# A minibinder and a Nocardiopsis glyoxalase-family protein

A tyrosine stands at the end of a target strand, offering a partner its ring, its hydroxyl and its backbone. The target is a glyoxalase/bleomycin resistance protein/dioxygenase superfamily protein from Nocardiopsis, and the partner is a 70-residue minibinder.

Target: MPESIFATHACLDSLVLYTTRAEECRDFYNALGLAFGEESDPVRDGPSRYTSRLPLGPVLEIRPAPDGHGASDLRLSLALDVTETDPPLSRGEHLLIDPDGRRVDVTVL

Starting binder: SPPYAVELNFSVIGKREDIEKLIKKLRDLAKKNGWGVEISPKLVDPEKDIYLVKARFPSNNMDISLEDLV

Predicted structure:
């Protein structure tokens, strides 16, 4: 499998999405089959973070932020199996908008 | 509190000379894309001169493809 952005020089550890709508984002991405689970850091007390471990090894993290994070220009491209979405998406390309207004390009195979 | 919406984190393990080349490439990549950059090398095996490098790229504007997600 090719590595993501830095194919030959570094390994992606994580992508962090900062949001004031963490539970809504969790539900949105879980509907796409990303299986975000709750993670608490016992050393750091604070609101819940949600993580999803991807097949290539990086972790997606939804991290609560107190404020000041408006809509971002983040574009996230995903390739999904049709059995991974709820409700089912037809095969092909879809442009979705997450709870923070992020554009999520989905290719259903 | 950082004024950004996303953060990209990388790590790599390697010997000092390879890490120095990598750090330069990572800074150049961040500059090219307009990302912030924070690079934290840490010596993890003093006898073999091996470092773990963590690099953080905070941004409000990224285009990321995760082709093999599920």

Nothing here is measured experimentally; every structure and binding effect is a computed prediction.

That tyrosine is target Tyr18. The binder's first strand pairs with the target from Cys11 to Tyr18, while its C-terminal stretch follows target Asp73 to Ser77. Each variant alters the running best, initially the starting binder. Residues belong to the binder unless marked as the target's.

## Arginine in place of Leu8, serine in place of Asn61

Q: Leu8 rests against target Leu12 and Leu15, and Asn61 against target Asp73. Does this variant outperform the running best?

A: No, it is predicted to underperform badly, with no dependable binding pose. Putting a charge among leucines is the likelier culprit.

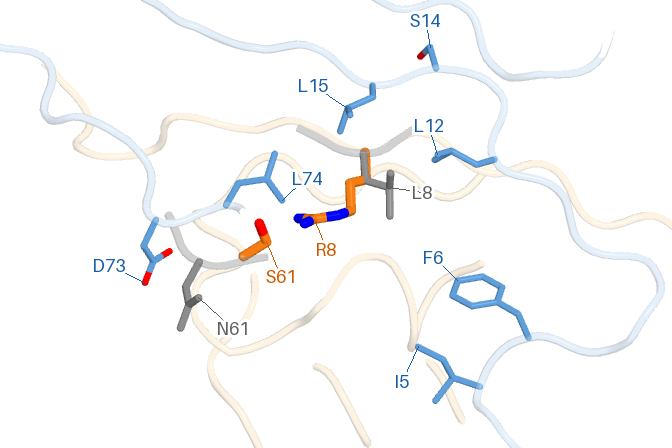
Arginine in place of Leu8 and serine in place of Asn61 (old gray, new orange), with target Leu12, Leu15 and Asp73 (blue). Throughout, dashed lines are the polar contacts of just the one model drawn; only those that persist from model to model count as bonds in the text.

## Serine in place of Lys25, histidine in place of Leu66

Q: Lys25, on the first helix, has no steady contact; Leu66 meets target Leu60 and Leu78. Do these replacements strengthen binding?

A: No, predicted binding weakens, and the pose becomes uncertain. Histidine may be too polar for that greasy patch.

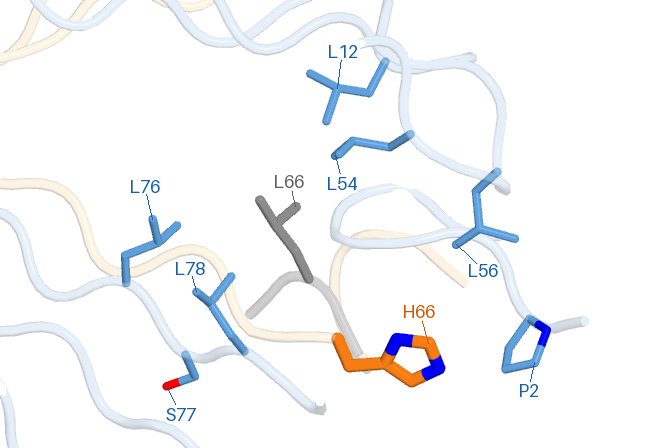
Histidine in place of Leu66, overlaid on the earlier pose, with target Leu76, Ser77 and Leu78.

## Leucine in place of Ala5, phenylalanine in place of Leu22

Q: Ala5 pairs backbones with target Tyr18; helical Leu22 lacks a steady contact. Would ordering this variant give us a better binder?

A: No, a worse one is predicted, without a settled pose. The old contacts do not explain why.

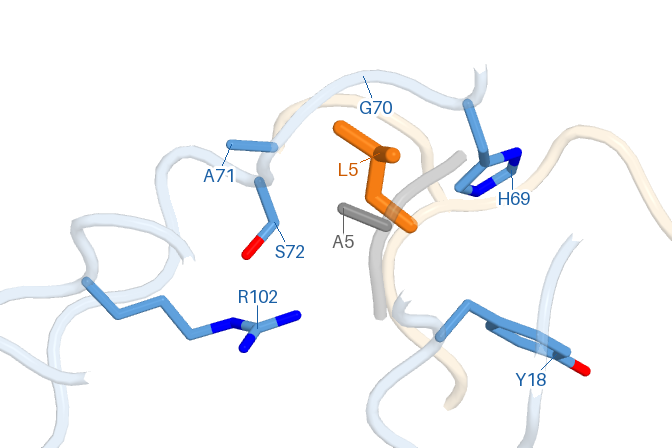
Leucine in place of Ala5, with target Tyr18, His69 and Gly70.

## Phenylalanine in place of Val6, asparagine in place of Leu8

Q: Val6 touches target Leu74, and Leu8 target Leu12 and Leu15. Does this pair make a better binder?

A: No, a far worse one in the model, with no reliable placement. Asparagine probably sacrifices hydrophobic packing, and phenylalanine may crowd its neighbors.

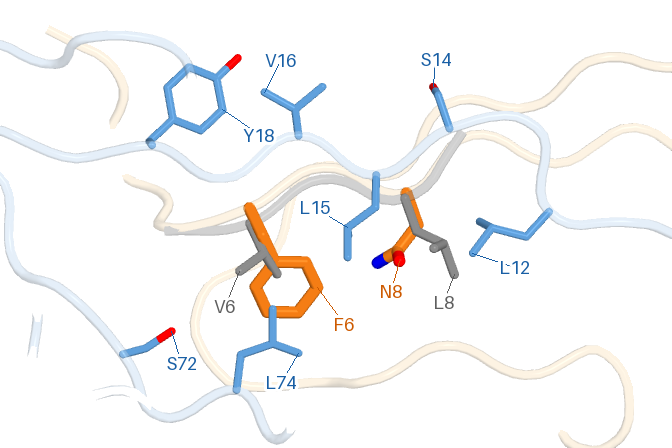
Phenylalanine in place of Val6 and asparagine in place of Leu8, with target Leu12, Leu15 and Leu74.

## Valine in place of Ile13, glycine in place of Met62

Q: Ile13 has no lasting contact; Met62 pairs backbones with target Arg75. Does this variant outperform the running best?

A: Yes, it is predicted to outperform, and both replacements carry forward. The pose shifts: Val13 pairs backbones with target His9, and Glu7 gains a salt bridge to target Arg63. Gly62 only grazes the target, Asn60 and Asn61 loosen from target Asp73, and Ile64 leaves target Leu15. The longer strand pairing and salt bridge plausibly outweigh those losses.

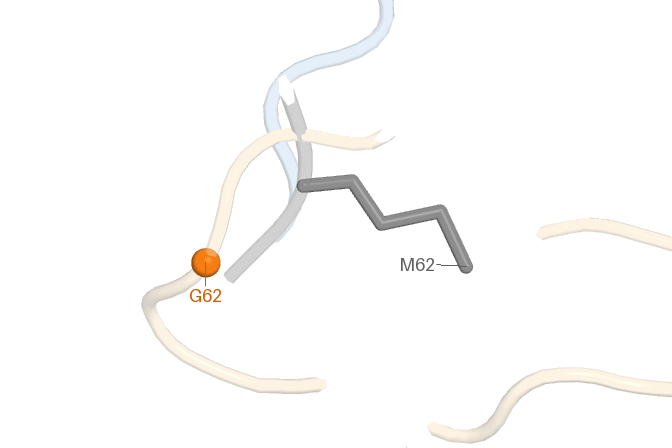
Glycine in place of Met62, with the old binder overlaid on the new pose.

## Arginine in place of Val6, tyrosine in place of Phe10, alanine in place of Gly62

Q: Val6 meets target Leu74, Phe10 meets target Leu12, and Gly62 brushes target Asp73 to Arg75. Do these replacements strengthen binding?

A: No, computed binding gets much weaker, and no clear pose emerges. Arginine beside a leucine is a suspect, though it is not tested alone.

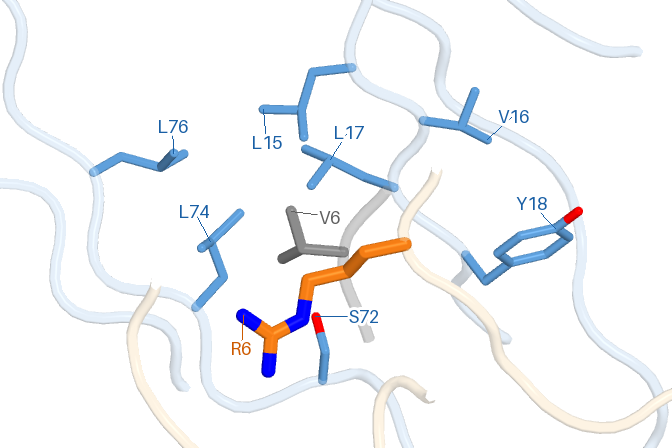
Arginine in place of Val6, with target Leu15, Leu17 and Leu74.

## Arginine in place of Pro3, isoleucine in place of Val6

Q: Pro3 leans on target His69, and Val6 on target Leu74. Would ordering this give us a better binder?

A: No, we expect a worse one, its placement uncertain. Losing proline's rigidity or enlarging the valine could each be responsible.

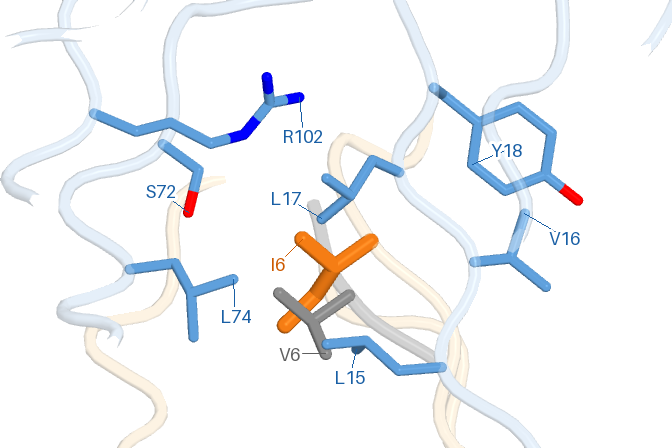
Isoleucine in place of Val6, with target Leu15, Leu17 and Leu74.

## Glutamine in place of Leu8, glutamate in place of Phe10, histidine in place of Asn60

Q: Leu8 and Phe10 share target Leu12, while Asn60 skims target Asp73 and Leu74. Does this trio improve the binder?

A: No, it is predicted to be far worse, lacking a convincing pose. Polar side chains at positions 8 and 10 probably cover the target's leucines poorly.

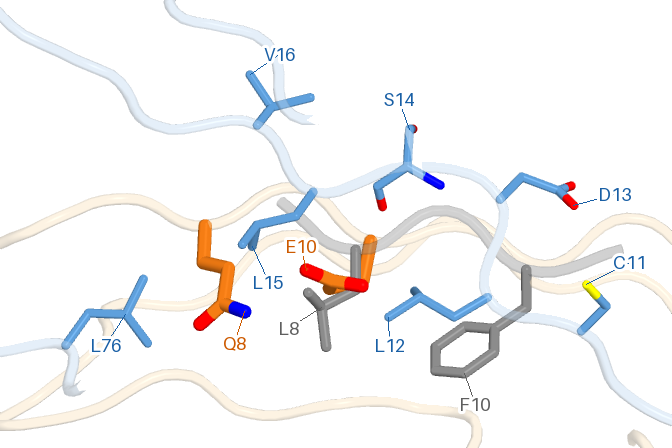
Glutamine in place of Leu8 and glutamate in place of Phe10, overlaid on the earlier pose, with target Leu12 and Leu15.

## Arginine in place of Ala5 and Lys25, proline in place of Leu26

Q: Ala5 contacts target Tyr18 and Leu74; Lys25 and Leu26 now touch target Ile5 and Phe6, respectively. Does this variant outperform the running best?

A: No, it underperforms heavily in the model and cannot be placed reliably. Proline, lacking a backbone NH, may break the helix; Arg5 may also contribute.

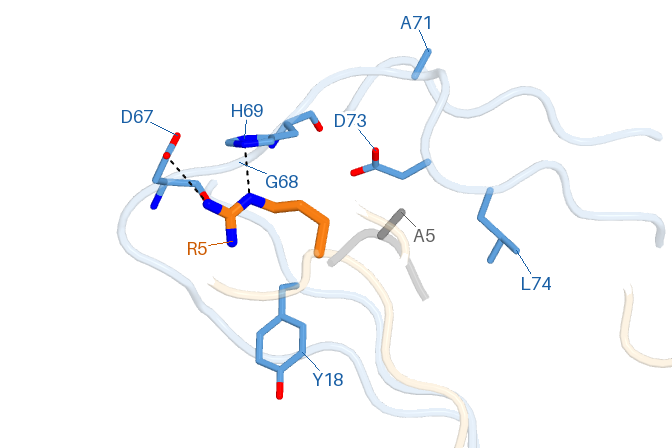
Arginine in place of Ala5, with target Tyr18, His69 and Leu74.

## Glutamine in place of Glu7, arginine in place of Ile64

Q: Glu7 engages target Val16, Tyr18 and Arg63; Ile64 lies against target Leu74 and Leu76. Does binding strengthen?

A: No, it is predicted to weaken, leaving the pose in doubt. Glutamine cannot form the salt bridge, and arginine likely suits the leucines poorly.

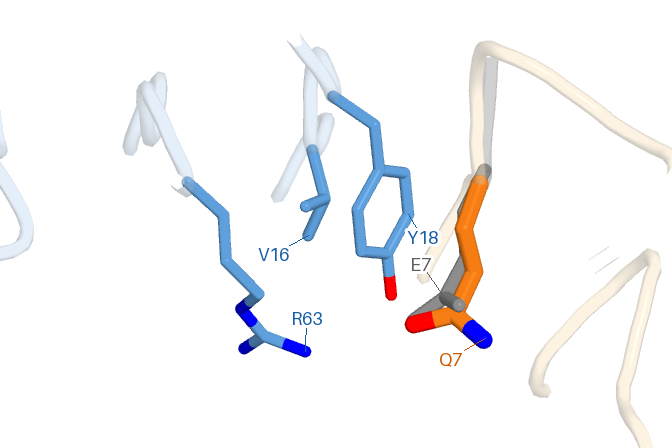
Glutamine in place of Glu7, with target Val16, Tyr18 and Arg63.

## Glutamine in place of Pro3, arginine in place of Ala5

Q: Pro3 touches target His69, and Ala5 target Tyr18 and Leu74. Would ordering this give us a better binder?

A: No, a far worse one is expected, with no trustworthy pose. Losing Pro3 and introducing Arg5 have each accompanied a setback before, so either could matter.

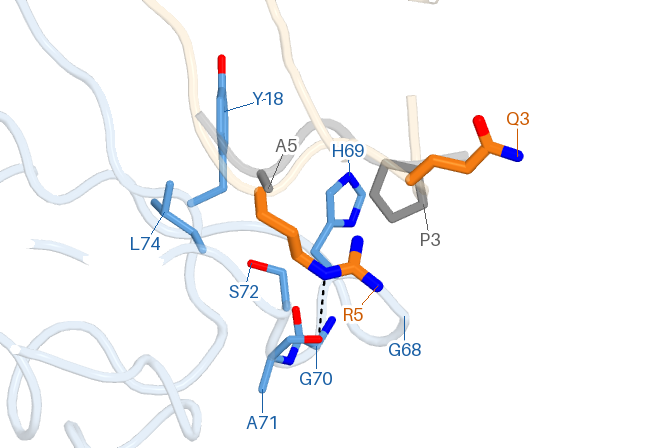
Glutamine in place of Pro3 and arginine in place of Ala5, with target Tyr18 and His69.

## Phenylalanine in place of Tyr4, lysine in place of Glu7

Q: Tyr4 sits against target Tyr18, and Glu7 bridges to target Arg63. Does this pair make a better binder?

A: No, a much worse one by prediction, its pose unresolved. Lysine probably turns attraction to that arginine into repulsion.

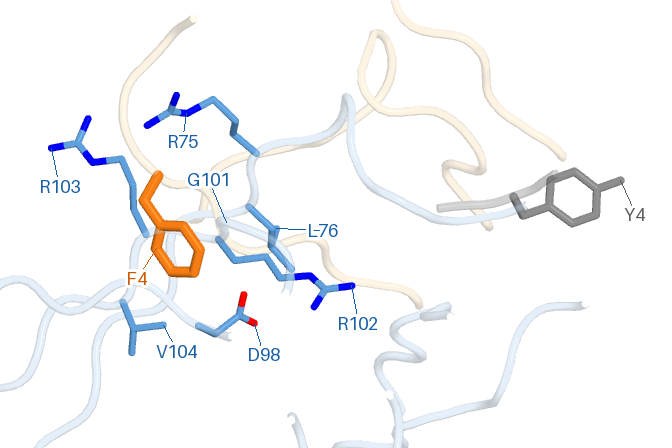
Phenylalanine in place of Tyr4, overlaid on the earlier pose, with target Arg75, Arg102 and Arg103.

## Tyrosine in place of Phe10, serine in place of Asn61, leucine in place of Ile64

Q: Phe10 meets target Leu12, Asn61 grazes target Asp73, and Ile64 meets target Leu74 and Leu76. Does this variant outperform the running best?

A: Yes, by a wide predicted margin, and all three replacements carry forward. Tyr10 adds target Cys11, Ser61 settles against target Asp73, and Leu64 keeps its predecessor's contacts. Elsewhere, Leu22 reaches target Ala10, and Tyr4 and Asn60 gain hydrogen bonds to target His69 and Ser72, respectively.

These conservative changes may refine the fit, though none can be credited alone. Tyr10 and Ser61 both appeared in losing variants, which points to their companions there as the problem.

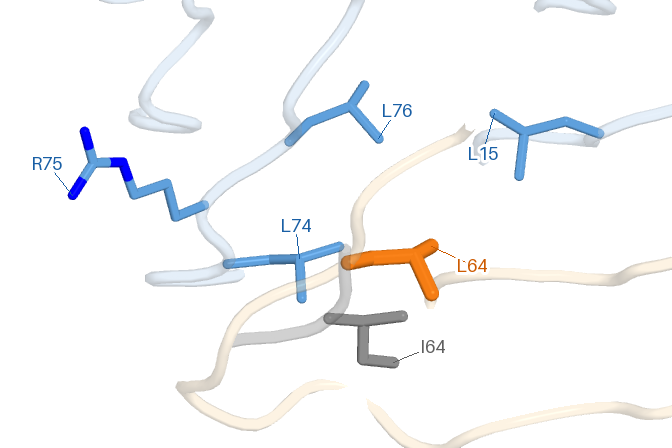
Leucine in place of Ile64, with target Leu15, Leu74 and Leu76.

## Isoleucine in place of Tyr4, tryptophan in place of Val6

Q: Tyr4 contacts target Tyr18, His69 and Gly70; Val6 now only brushes target Leu15 to Tyr18 and Leu74. Does binding strengthen?

A: No, modelled binding gets far weaker. Ile4 keeps the old contacts, and Trp6 presses against target Leu15 and Leu74. Despite some gains elsewhere, Val13, Leu22 and Trp35 lose target His9, Ala10 and Leu74, respectively. The bulky ring may distort the wider fit.

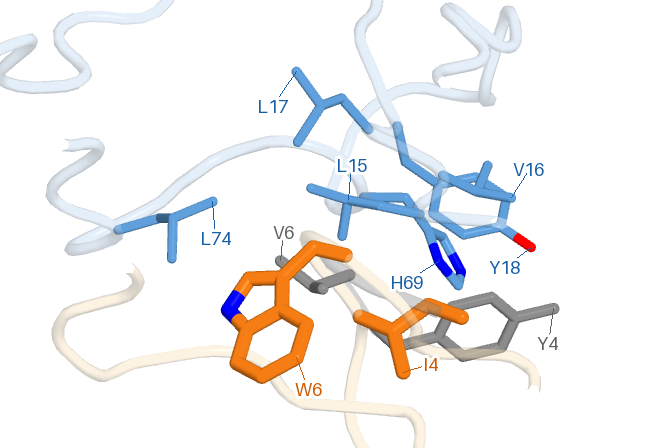
Isoleucine in place of Tyr4 and tryptophan in place of Val6, with target Leu15, Tyr18 and Leu74.

## Aspartate in place of Glu7, glutamine in place of Tyr10

Q: Glu7 reaches target Val16, Tyr18 and Arg63; Tyr10 covers target Cys11 and Leu12. Would ordering this give us a better binder?

A: No, a far worse one is predicted, with no firm pose. Aspartate keeps the charge but may fall short, and glutamine gives up the aromatic surface.

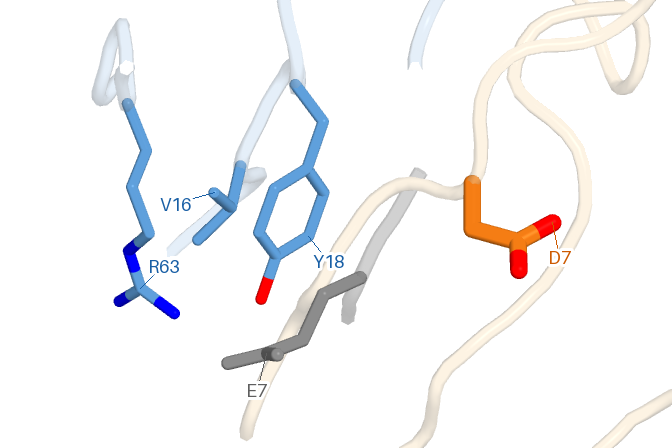
Aspartate in place of Glu7, overlaid on the earlier pose, with target Val16, Tyr18 and Arg63.

## Tyrosine in place of Ala5, histidine in place of Ser11

Q: Ala5 pairs backbones with target Tyr18; Ser11 hydrogen-bonds to target Cys11 and Asp13. Does this pair make a better binder?

A: Yes, the model says it does, and both replacements stay. The old bonds persist. Tyr5 also lies against target His69, Gly70 and Ser72, hydrogen-bonding to that glycine's backbone, while His11 adds packing against target Cys11 and Asp13. Both plausibly fill unused space, so size alone is unlikely to explain the earlier setbacks involving position 5.

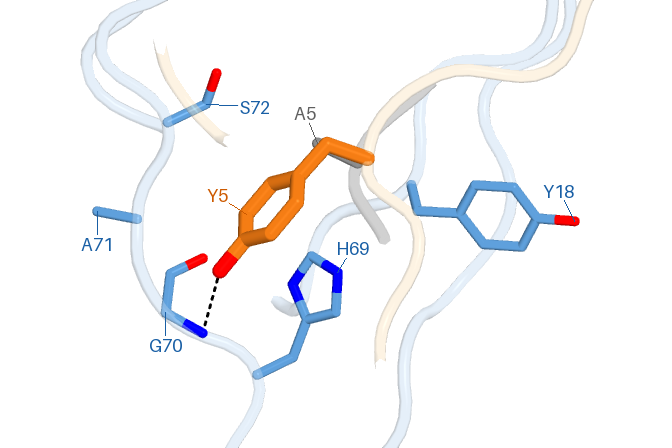
Tyrosine in place of Ala5, with target Tyr18, His69, Gly70 and Ser72.

## What the target wants

That last variant is the overall best, predicted to bind far better than the start. It carries Tyr5, Tyr10, His11, Val13, Ser61, Gly62 and Leu64.

Final binder: SPPYYVELNYHVVGKREDIEKLIKKLRDLAKKNGWGVEISPKLVDPEKDIYLVKARFPSNSGDLSLEDLV

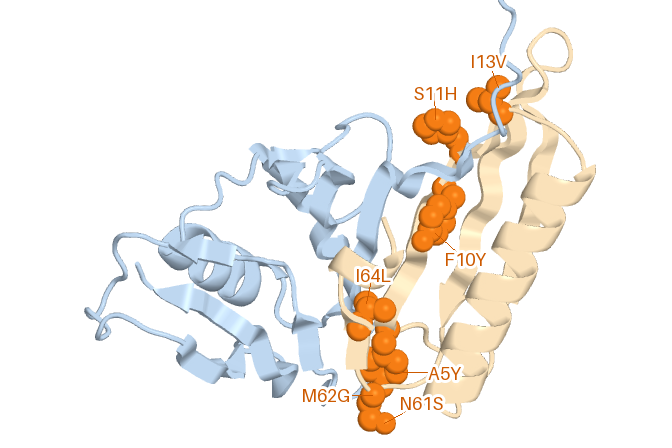
The final complex, with the target pale blue, the binder pale orange and the changed side chains as orange spheres.

The predictions favor backbone pairing along two stretches: binder positions 5 to 13 with target Tyr18 back to His9, and positions 60 to 66 with target Asp73 to Ser77. Against the target's leucines, they favor leucine at 8, 64 and 66 and an aromatic ring at 10. They prefer glutamate at 7 for target Arg63, tyrosine at 5 for the loop around target Gly70, and histidine at 11 beside target Asp13.

They disfavor polar or charged side chains at 8, 64 and 66, losing the ring at 10, enlarging Val6, replacing Pro3 or Glu7, arginine at 5, and proline within the helix. Because the replacements come in groups, each preference remains an inference.